Biochemist: The design is a nanobody against a bacterial AMMECR1 domain-containing protein.

The target sequence is MSAGHPTVQIARETLERFYNDGVIHVPDIALPPDLPARAGAFVSLHKRDTDELRGCVGTVEPTQATLAEEIAMNALAAALRDPRFVPVHPSELPNLRIKVDVLSPPERVASLDDLDPRRYGVIVQQGLLRGLLLPDLPGVDDVETQVAIAMQKAGIRPGTPVDLYRFEVLRFSE

The starting nanobody is DVQLQESGGGLVQAGGSLRLSCAASGSTAGFFAWGWWRQAPGKEREFVARILGGRIPQLADSVKGRFTISIDSAENTLALQMNRLKPEDTAVYYCFAAAVRNYWGQGTQVTVSS

Predicted structure:
């Protein structure tokens, strides 16, 4: 009996098939109809015993033909191509918990009043510099902090005027 | 997209060595895995060796200690050094990459005579 939402099942089975069989295979699992047919998605991997981040890769806008494919490819990238971490060894996979965030299309906002660090992710942009922070992150309790971190990730100096965008996520965890 | 071309196959006596090479025509930066599979006559294709995420080598139990896998980033090639070859290593060896999709080379014949 599956213990998780179809989004996390797709991520888990993609990784398990890849590590066991050595090939990419997107499982044929139906997604609920209330999810969009295509969307940006983030896949996060945490160690079950310590809750420590092990990998996180995602897309802001869809890059694949379907949401299932988006999740599958981002699951592989989170395990194998997150530059902050060495690739996940096959022996680690049972001790990882998977989270999937499905993103709404970003929309431009006029001011910090339109943001809420628990409800909305933020994108900041100055010219070619673009930074993103997901909503509802531990330790990110106010809008000023959320925007400041997104700016730092983009290499944008504090106090510089930026374009602001917000988005929502639907979050599913194992 | 990505094209994979094997080279270095041939005939060798048992106990000898061969070095297989696989050249990739495109960027390898997005590869989840790059490796080798083989298929002996009348048998299913089987895993030999791969490098996960450009860093972690894995080898099948049947070849551990005898084969070594490595990437030459400057040449954009994957190498399989095969030592102490046995007749049971005789097979067509296929280069394989998992990236935006699965890619297979055409294969190169390795024949180990007793």
């Amino acid at each position: 009996m599956s213990a998780g939402h179809p989004t996390v099942q797709i991520a888990r089975e993609t990784l398990e098939r890849f590590y066991n069989d050595g090939v990419i295979h997107v499982p044929d699992i139906a997604l609920p109809p209330d999810l969009p047919a295509r969307a940006g998605a983030f896949v996060s991997l945490h160690k079950r015993d310590t809750d420590e981040l092990r990998g996180c890769v995602g897309t802001v806008e869809p890059t694949q033909a379907t949401l299932a494919e988006e999740i599958a490819m981002n699951a592989l990238a989170a395990a194998l191509r997150d530059p902050r971490f060495v690739p996940v060894h096959p022996s680690e996979l049972p001790n990882l918990r998977i989270k999937v965030d499905v993103l709404s299309p970003p929309e431009r906002v006029a001011s910090l009043d339109d943001l809420d660090p628990r409800r909305y992710g933020v994108i900041v942009q100055q010219g070619l510099l673009r930074g993103l922070l997901l909503p509802d992150l531990p330790g990110v309790d106010d809008v000023e902090t959320q925007v400041a971190i997104a700016m730092q990730k983009a290499g944008i100096r504090p106090g510089t005027p930026v374009d602001l965008y917000r988005f929502e996520v639907l979050r599913f965890s194992e | 997209d990505v094209q994979l071309q094997e080279s270095g196959g041939g005939l060798v006596q048992a106990g000898g060595s061969l070095r297989l090479s696989c050249a990739a025509s495109g960027s390898t930066a997005g590869f989840f895995a790059w490796g080798w599979w083989r298929q002996a006559p009348g048998k299913e294709r089987e895993f030999v060796a791969r490098i996960l995420g450009g860093r972690i080598p894995q080898l099948a139990d049947s070849v551990k200690g005898r084969f070594t896998i490595s990437i030459d980033s400057a040449e954009n090639t994957l190498a399989l050094q095969m030592n102490r070859l046995k007749p049971e290593d005789t097979a067509v060896y296929y280069c394989f990459a998992a990236a935006v999709r699965n890619y297979w080379g055409q294969g190169t014949q390795v024949t180990v005579s007793s």

How does it sit?

Structural biologist: Every structure and binding effect here is a computational prediction, not a measurement. Numbering is sequential along each chain, not by an antibody scheme.

Phe32 in CDR1 nestles among the target's Phe18, Ile24, Met73, Leu76, Ala77, Leu80 and Arg81, a mostly helical, hydrophobic patch. In CDR2, Arg50 hydrogen-bonds to the backbone of target Tyr19, while Leu52 lies against target Phe18, Tyr19 and Pro90. Framework Trp37, with Phe96 and Asn102 from CDR3, covers the target loop from Asp21 to Ile24.

Biochemist: Taking that as the template, meaning the best design so far, is it fair to say p.Asn102Gln outperforms it?

Structural biologist: No, it is predicted to underperform, so the template stays. Asn102 rests against target Val23 and Ile24 and hydrogen-bonds to the Ile24 backbone. Glutamine loses that bond and only grazes both residues. Its extra methylene probably puts the amide out of register with the loop.

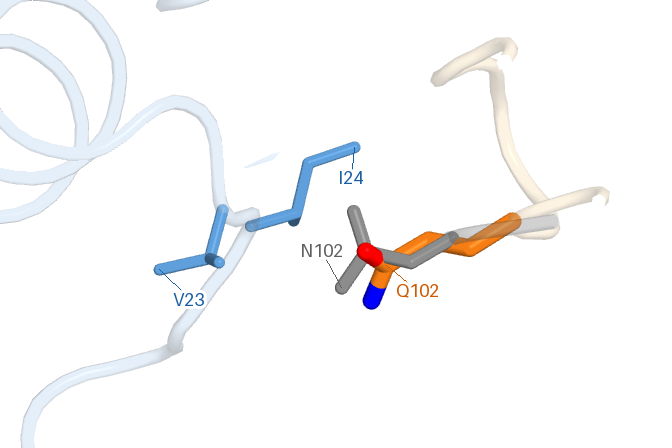
The p.Asn102Gln substitution beside target Val23 and Ile24, with the old side chain gray, the new one orange and target residues blue. Dashes in these pictures mark polar contacts in a single prediction; the description keeps to bonds found in a majority of the models.

Biochemist: I only have budget for variants that improve binding. Does p.Phe32Leu qualify?

Structural biologist: It doesn't; predicted binding is about flat, and Phe32 stays. Leucine still reaches target Ile24, Leu76, Leu80 and Arg81, though it gives up Phe18, Met73 and Ala77. A smaller hydrophobic side chain seems to fill enough of this patch.

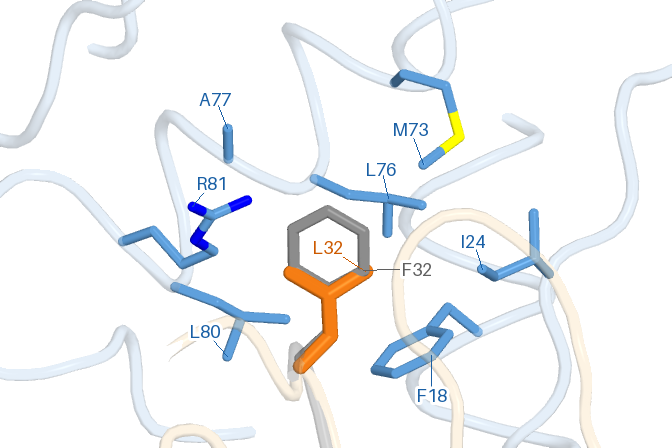
The p.Phe32Leu substitution amid target Phe18, Ile24, Met73, Leu76, Ala77, Leu80 and Arg81.

Biochemist: What does p.Gly53Leu, in CDR2, do to the interaction?

Structural biologist: It is predicted to loosen it greatly, and is dropped. Gly53 just brushes target Leu80 and Pro87. With leucine there is no reliable model of the complex, so I can only infer that the site lacks room for a side chain or needs glycine's backbone freedom.

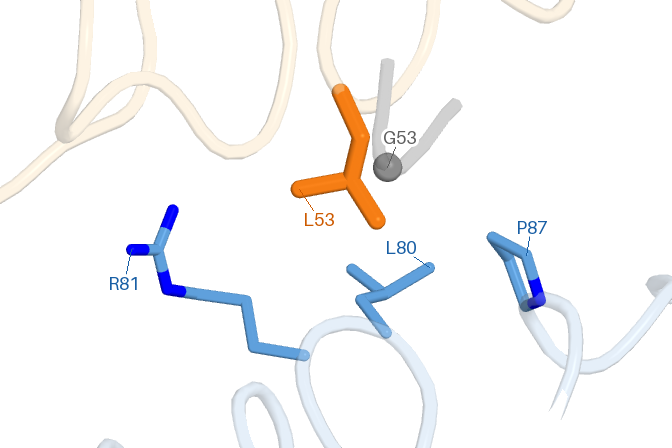
The p.Gly53Leu substitution with target Leu80, Arg81 and Pro87.

Biochemist: How should its neighbour, p.Gly54Tyr, rank against the template?

Structural biologist: Below it in predicted binding, so Gly54 stays. Neither glycine nor tyrosine makes lasting contact with the target, which leaves the result unexplained by contacts. Glycine may help CDR2 take its shape.

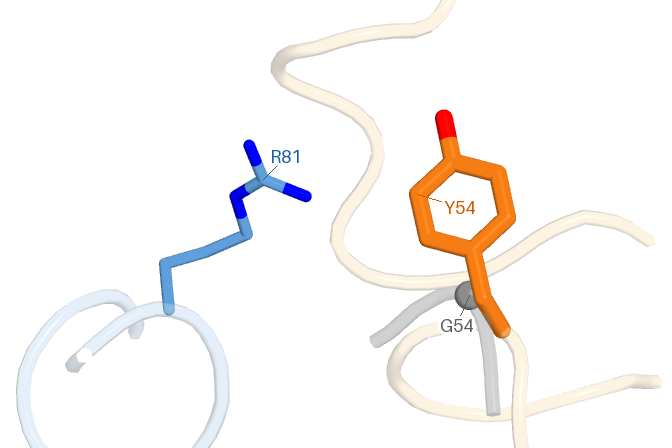
The p.Gly54Tyr substitution with target Arg81.

Biochemist: If we swap in p.Phe31Tyr, in CDR1, does the binder hold on any differently?

Structural biologist: Yes, it is predicted to hold on better, and this becomes the template. Phe31 has no consistent target contact, and tyrosine only skims target Arg81. A hydroxyl may suit this polar edge, but so faint a contact hardly explains the gain.

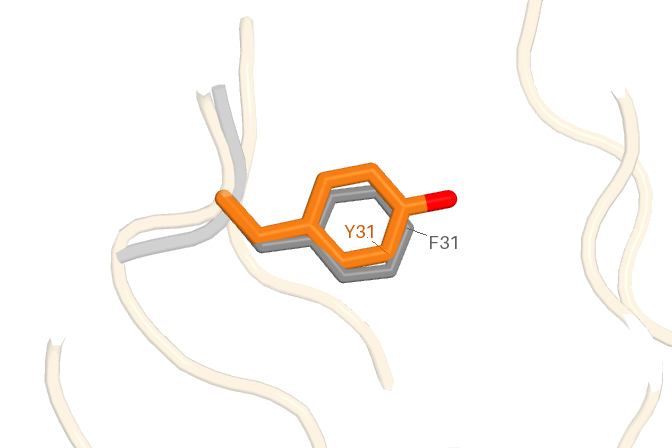
The p.Phe31Tyr substitution, with no target residue near enough to be drawn.

Biochemist: With Tyr31 in place, would I be correct that p.Asn102Gln beats the template?

Structural biologist: No, it is predicted to fall far short, and Asn102 stays. This time glutamine keeps both the backbone hydrogen bond and the packing at target Ile24, but loses Val23. The binder's Phe96 also leaves Val23, and its Phe32 leaves target Met73. The hydrogen bond alone apparently cannot substitute for a close fit along the loop.

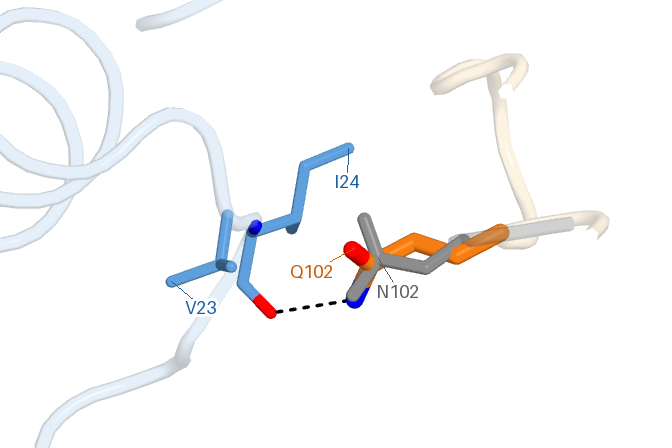
The p.Asn102Gln substitution in the Tyr31 template, beside target Val23 and Ile24.

Biochemist: Does p.Phe32Tyr earn a place in my budget?

Structural biologist: It doesn't; predicted binding drops sharply, so it is set aside. Tyrosine keeps phenylalanine's contacts except target Ile24, and the binder's Ala98 comes away from target Phe18. A hydroxyl is costly to bury among hydrophobic side chains, and it may shift the ring.

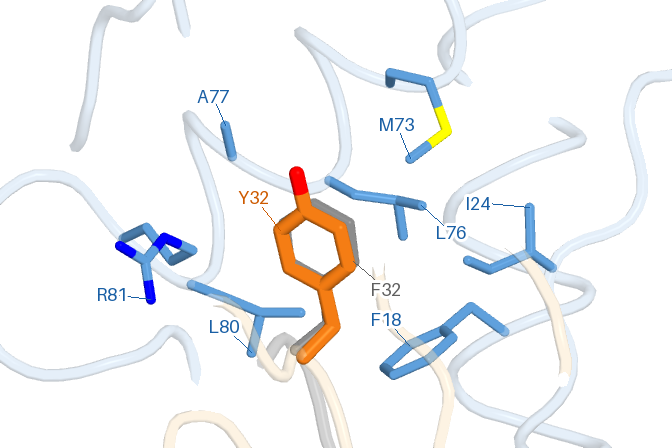
The p.Phe32Tyr substitution amid target Phe18, Ile24, Met73, Leu76, Ala77, Leu80 and Arg81.

Biochemist: Tell me what p.Val100Thr, in CDR3, does to the interaction.

Structural biologist: It tightens the modelled interaction, so Thr100 joins Tyr31 in the template. Valine and threonine both make only glancing contact with target Met73, so the contacts don't account for it. The two are similar in shape, and a hydroxyl may be more comfortable than a methyl at the rim of the interface.

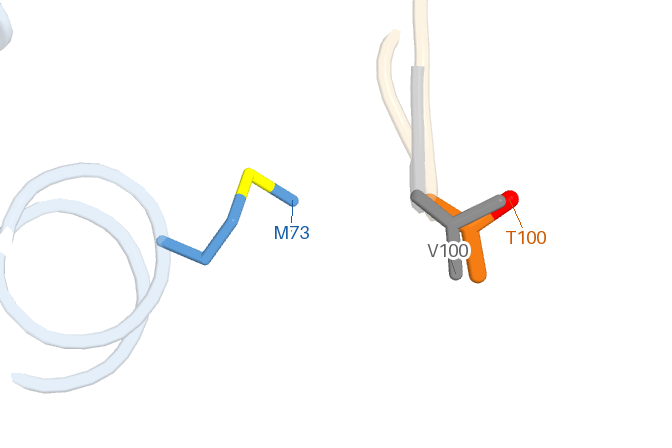
The p.Val100Thr substitution near target Met73.

Biochemist: Where does p.Thr100Phe rank against that template?

Structural biologist: Below it in predicted binding, so we keep threonine. The ring extends beyond target Met73 toward Ile24 and Gln64, but settles against none of them. It probably adds hydrophobic bulk without burying it.

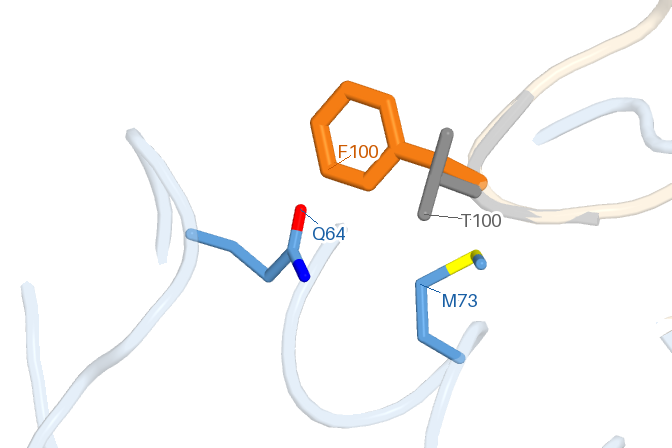
The p.Thr100Phe substitution near target Gln64 and Met73.

Biochemist: Does swapping in p.Gly53Glu change the binder's hold?

Structural biologist: Yes, it is predicted to lose much of its hold, and Gly53 stays. Where glycine lightly touches target Leu80, Arg81 and Pro87, glutamate presses against Leu80 and forms a salt bridge with Arg81. The binder's Arg50 gains contacts too, but its Phe32 loses target Ile24 and Ala77, and its Trp37 loses target Gly22. As with leucine, a side chain here seems to disturb how the binder sits, outweighing the charge pair.

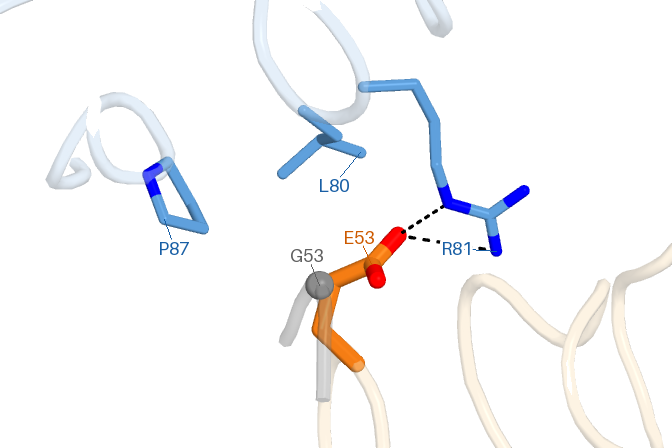
The p.Gly53Glu substitution with target Leu80, Arg81 and Pro87.

Biochemist: Is it right that p.Phe32Leu outperforms the template carrying Tyr31 and Thr100?

Structural biologist: No, predicted performance is on par, and the template is unchanged. Leucine holds target Phe18, Ile24, Leu76, Leu80 and Arg81, missing Met73 and Ala77. That suggests hydrophobic character matters more here than an aromatic ring.

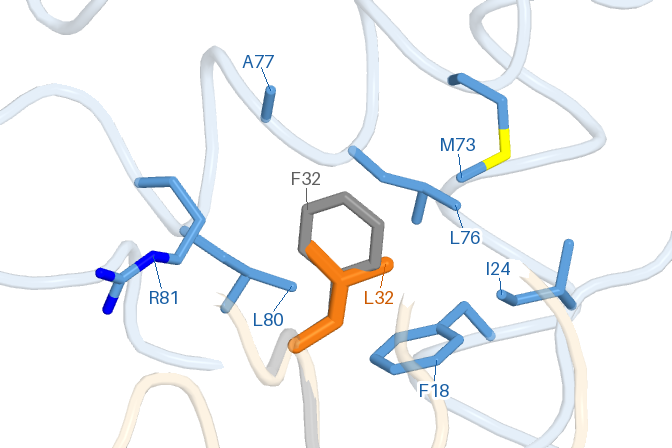
The p.Phe32Leu substitution in the Tyr31/Thr100 template, with target Phe18, Ile24, Leu76, Leu80 and nearby residues.

Biochemist: And does p.Phe32Tyr qualify for the budget on this template?

Structural biologist: It doesn't; predicted binding goes down, and Phe32 stays. Tyrosine loses target Ile24 and Met73, while the binder's Trp37 and Arg55 lose target Gly22 and Val86, respectively. Both tyrosine variants give up Ile24 and both leucine variants keep it, so that contact may be part of the difference.

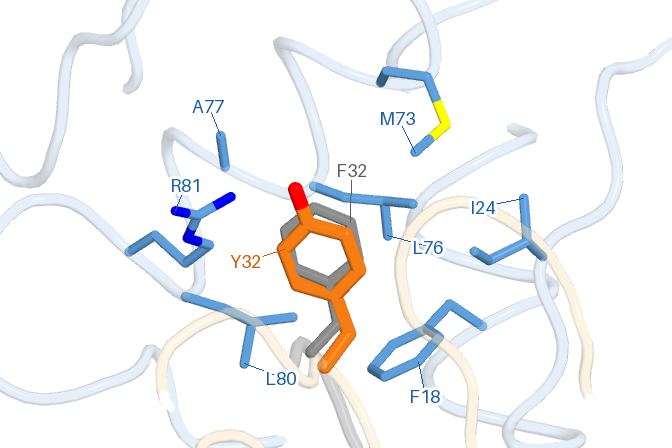
The p.Phe32Tyr substitution in the Tyr31/Thr100 template, with target Phe18, Ile24, Met73, Leu76 and nearby residues.

Biochemist: What does p.Phe96Trp, at the base of CDR3, do to the interaction?

Structural biologist: It is predicted to tighten it, and Trp96 enters the template. Phenylalanine lies on target Gly22 and Val23; tryptophan spans Val23 and Phe18 instead. The framework also engages further, with Phe47 meeting target Asp21 and Trp104 meeting target Val23. The binder's Arg50 trades its backbone hydrogen bond from target Tyr19 to Gly22, and its Arg55 leaves target Val86. The larger ring plausibly bridges helix and loop, seating the loop more snugly.

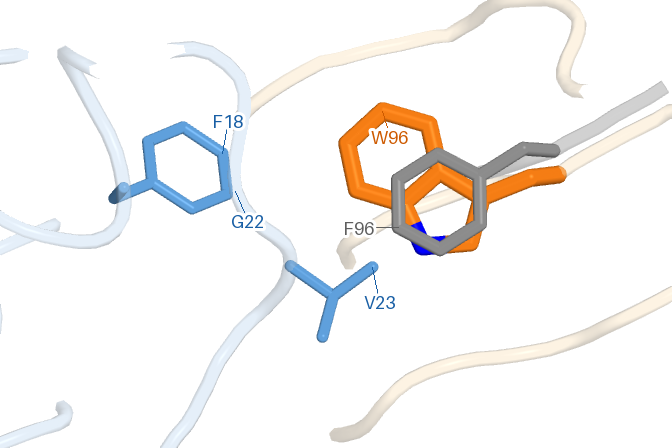
The p.Phe96Trp substitution with target Phe18, Gly22 and Val23.

Biochemist: How should p.Asn102His rank against the template now?

Structural biologist: Far below it in predicted binding, so it is not kept. Histidine retains the hydrogen bond to the target's Ile24 backbone and still touches Val23, but no longer packs against Ile24. The binder's Arg50 regains its bond to target Tyr19, yet Trp37 and Phe47 lose contacts along the target loop. Like glutamine, histidine may simply be too large for this spot.

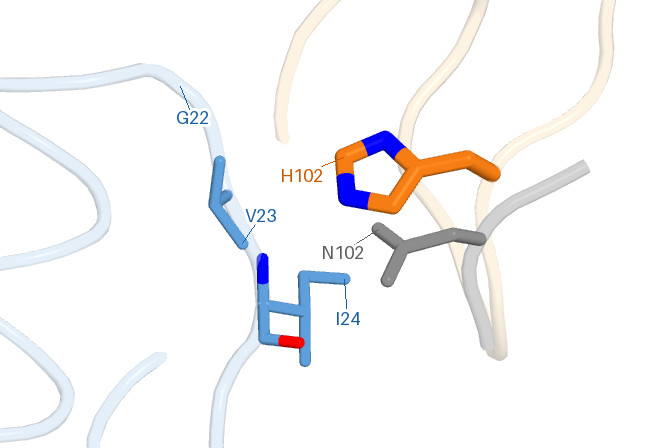
The p.Asn102His substitution beside target Gly22, Val23 and Ile24.

Biochemist: If we swap in p.Arg50Pro, does the binder hold on differently?

Structural biologist: Yes, the predicted hold is far weaker, and Arg50 stays. In the template, arginine hydrogen-bonds to the backbone of target Phe18 and Gly22. With proline, no dependable binding arrangement emerges. Proline cannot donate those bonds and may also distort the strand leading into CDR2; this variant cannot separate the two effects.

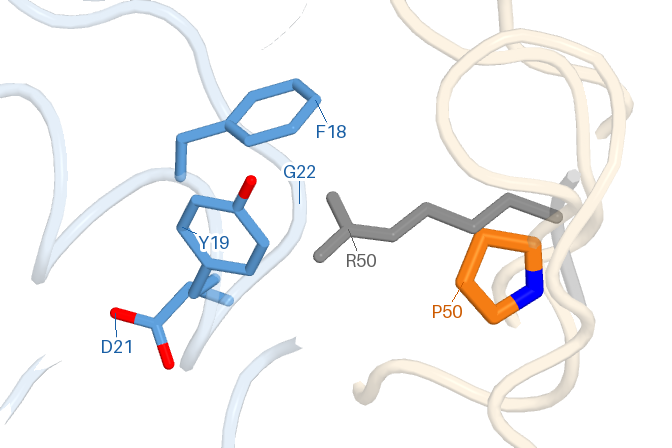
The p.Arg50Pro substitution with target Phe18, Tyr19, Asp21 and Gly22.

Biochemist: Which design comes out best overall?

Structural biologist: The one carrying p.Phe31Tyr/p.Phe96Trp/p.Val100Thr. It is predicted to bind far better than the starting nanobody, and its interface is modelled with confidence.

Its sequence is DVQLQESGGGLVQAGGSLRLSCAASGSTAGYFAWGWWRQAPGKEREFVARILGGRIPQLADSVKGRFTISIDSAENTLALQMNRLKPEDTAVYYCWAAATRNYWGQGTQVTVSS

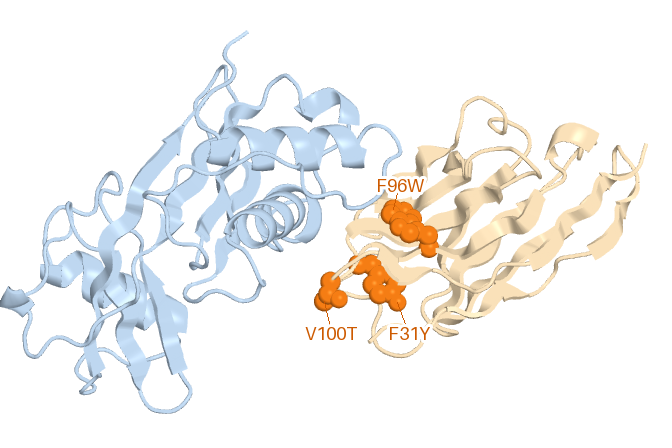
The whole final complex, with the target pale blue, the binder pale orange and the side chains that differ from the start as orange spheres.

Biochemist: So what does this target want from a binder?

Structural biologist: The predictions favor a hydrophobic side chain at binder position 32, phenylalanine or leucine, in the patch formed by target Phe18, Ile24, Leu76 and Leu80. Along the target loop from Asp21 to Ile24, they favor Trp96 reaching across to Phe18, with framework Trp37, Phe47 and Trp104 alongside. The exposed target backbone is met by hydrogen-bonding side chains, the long Arg50 and the compact Asn102, while the binder's Leu52 covers target Phe18, Tyr19, Leu80 and Pro90. At the rim, Tyr31 and Thr100 are preferred, though their contacts don't show why.

They disfavor a hydroxyl on the ring at binder position 32, larger replacements for Asn102, phenylalanine at 100 and proline at 50. They also favor leaving Gly53 and Gly54 alone, even where a side chain at 53 could form a salt bridge.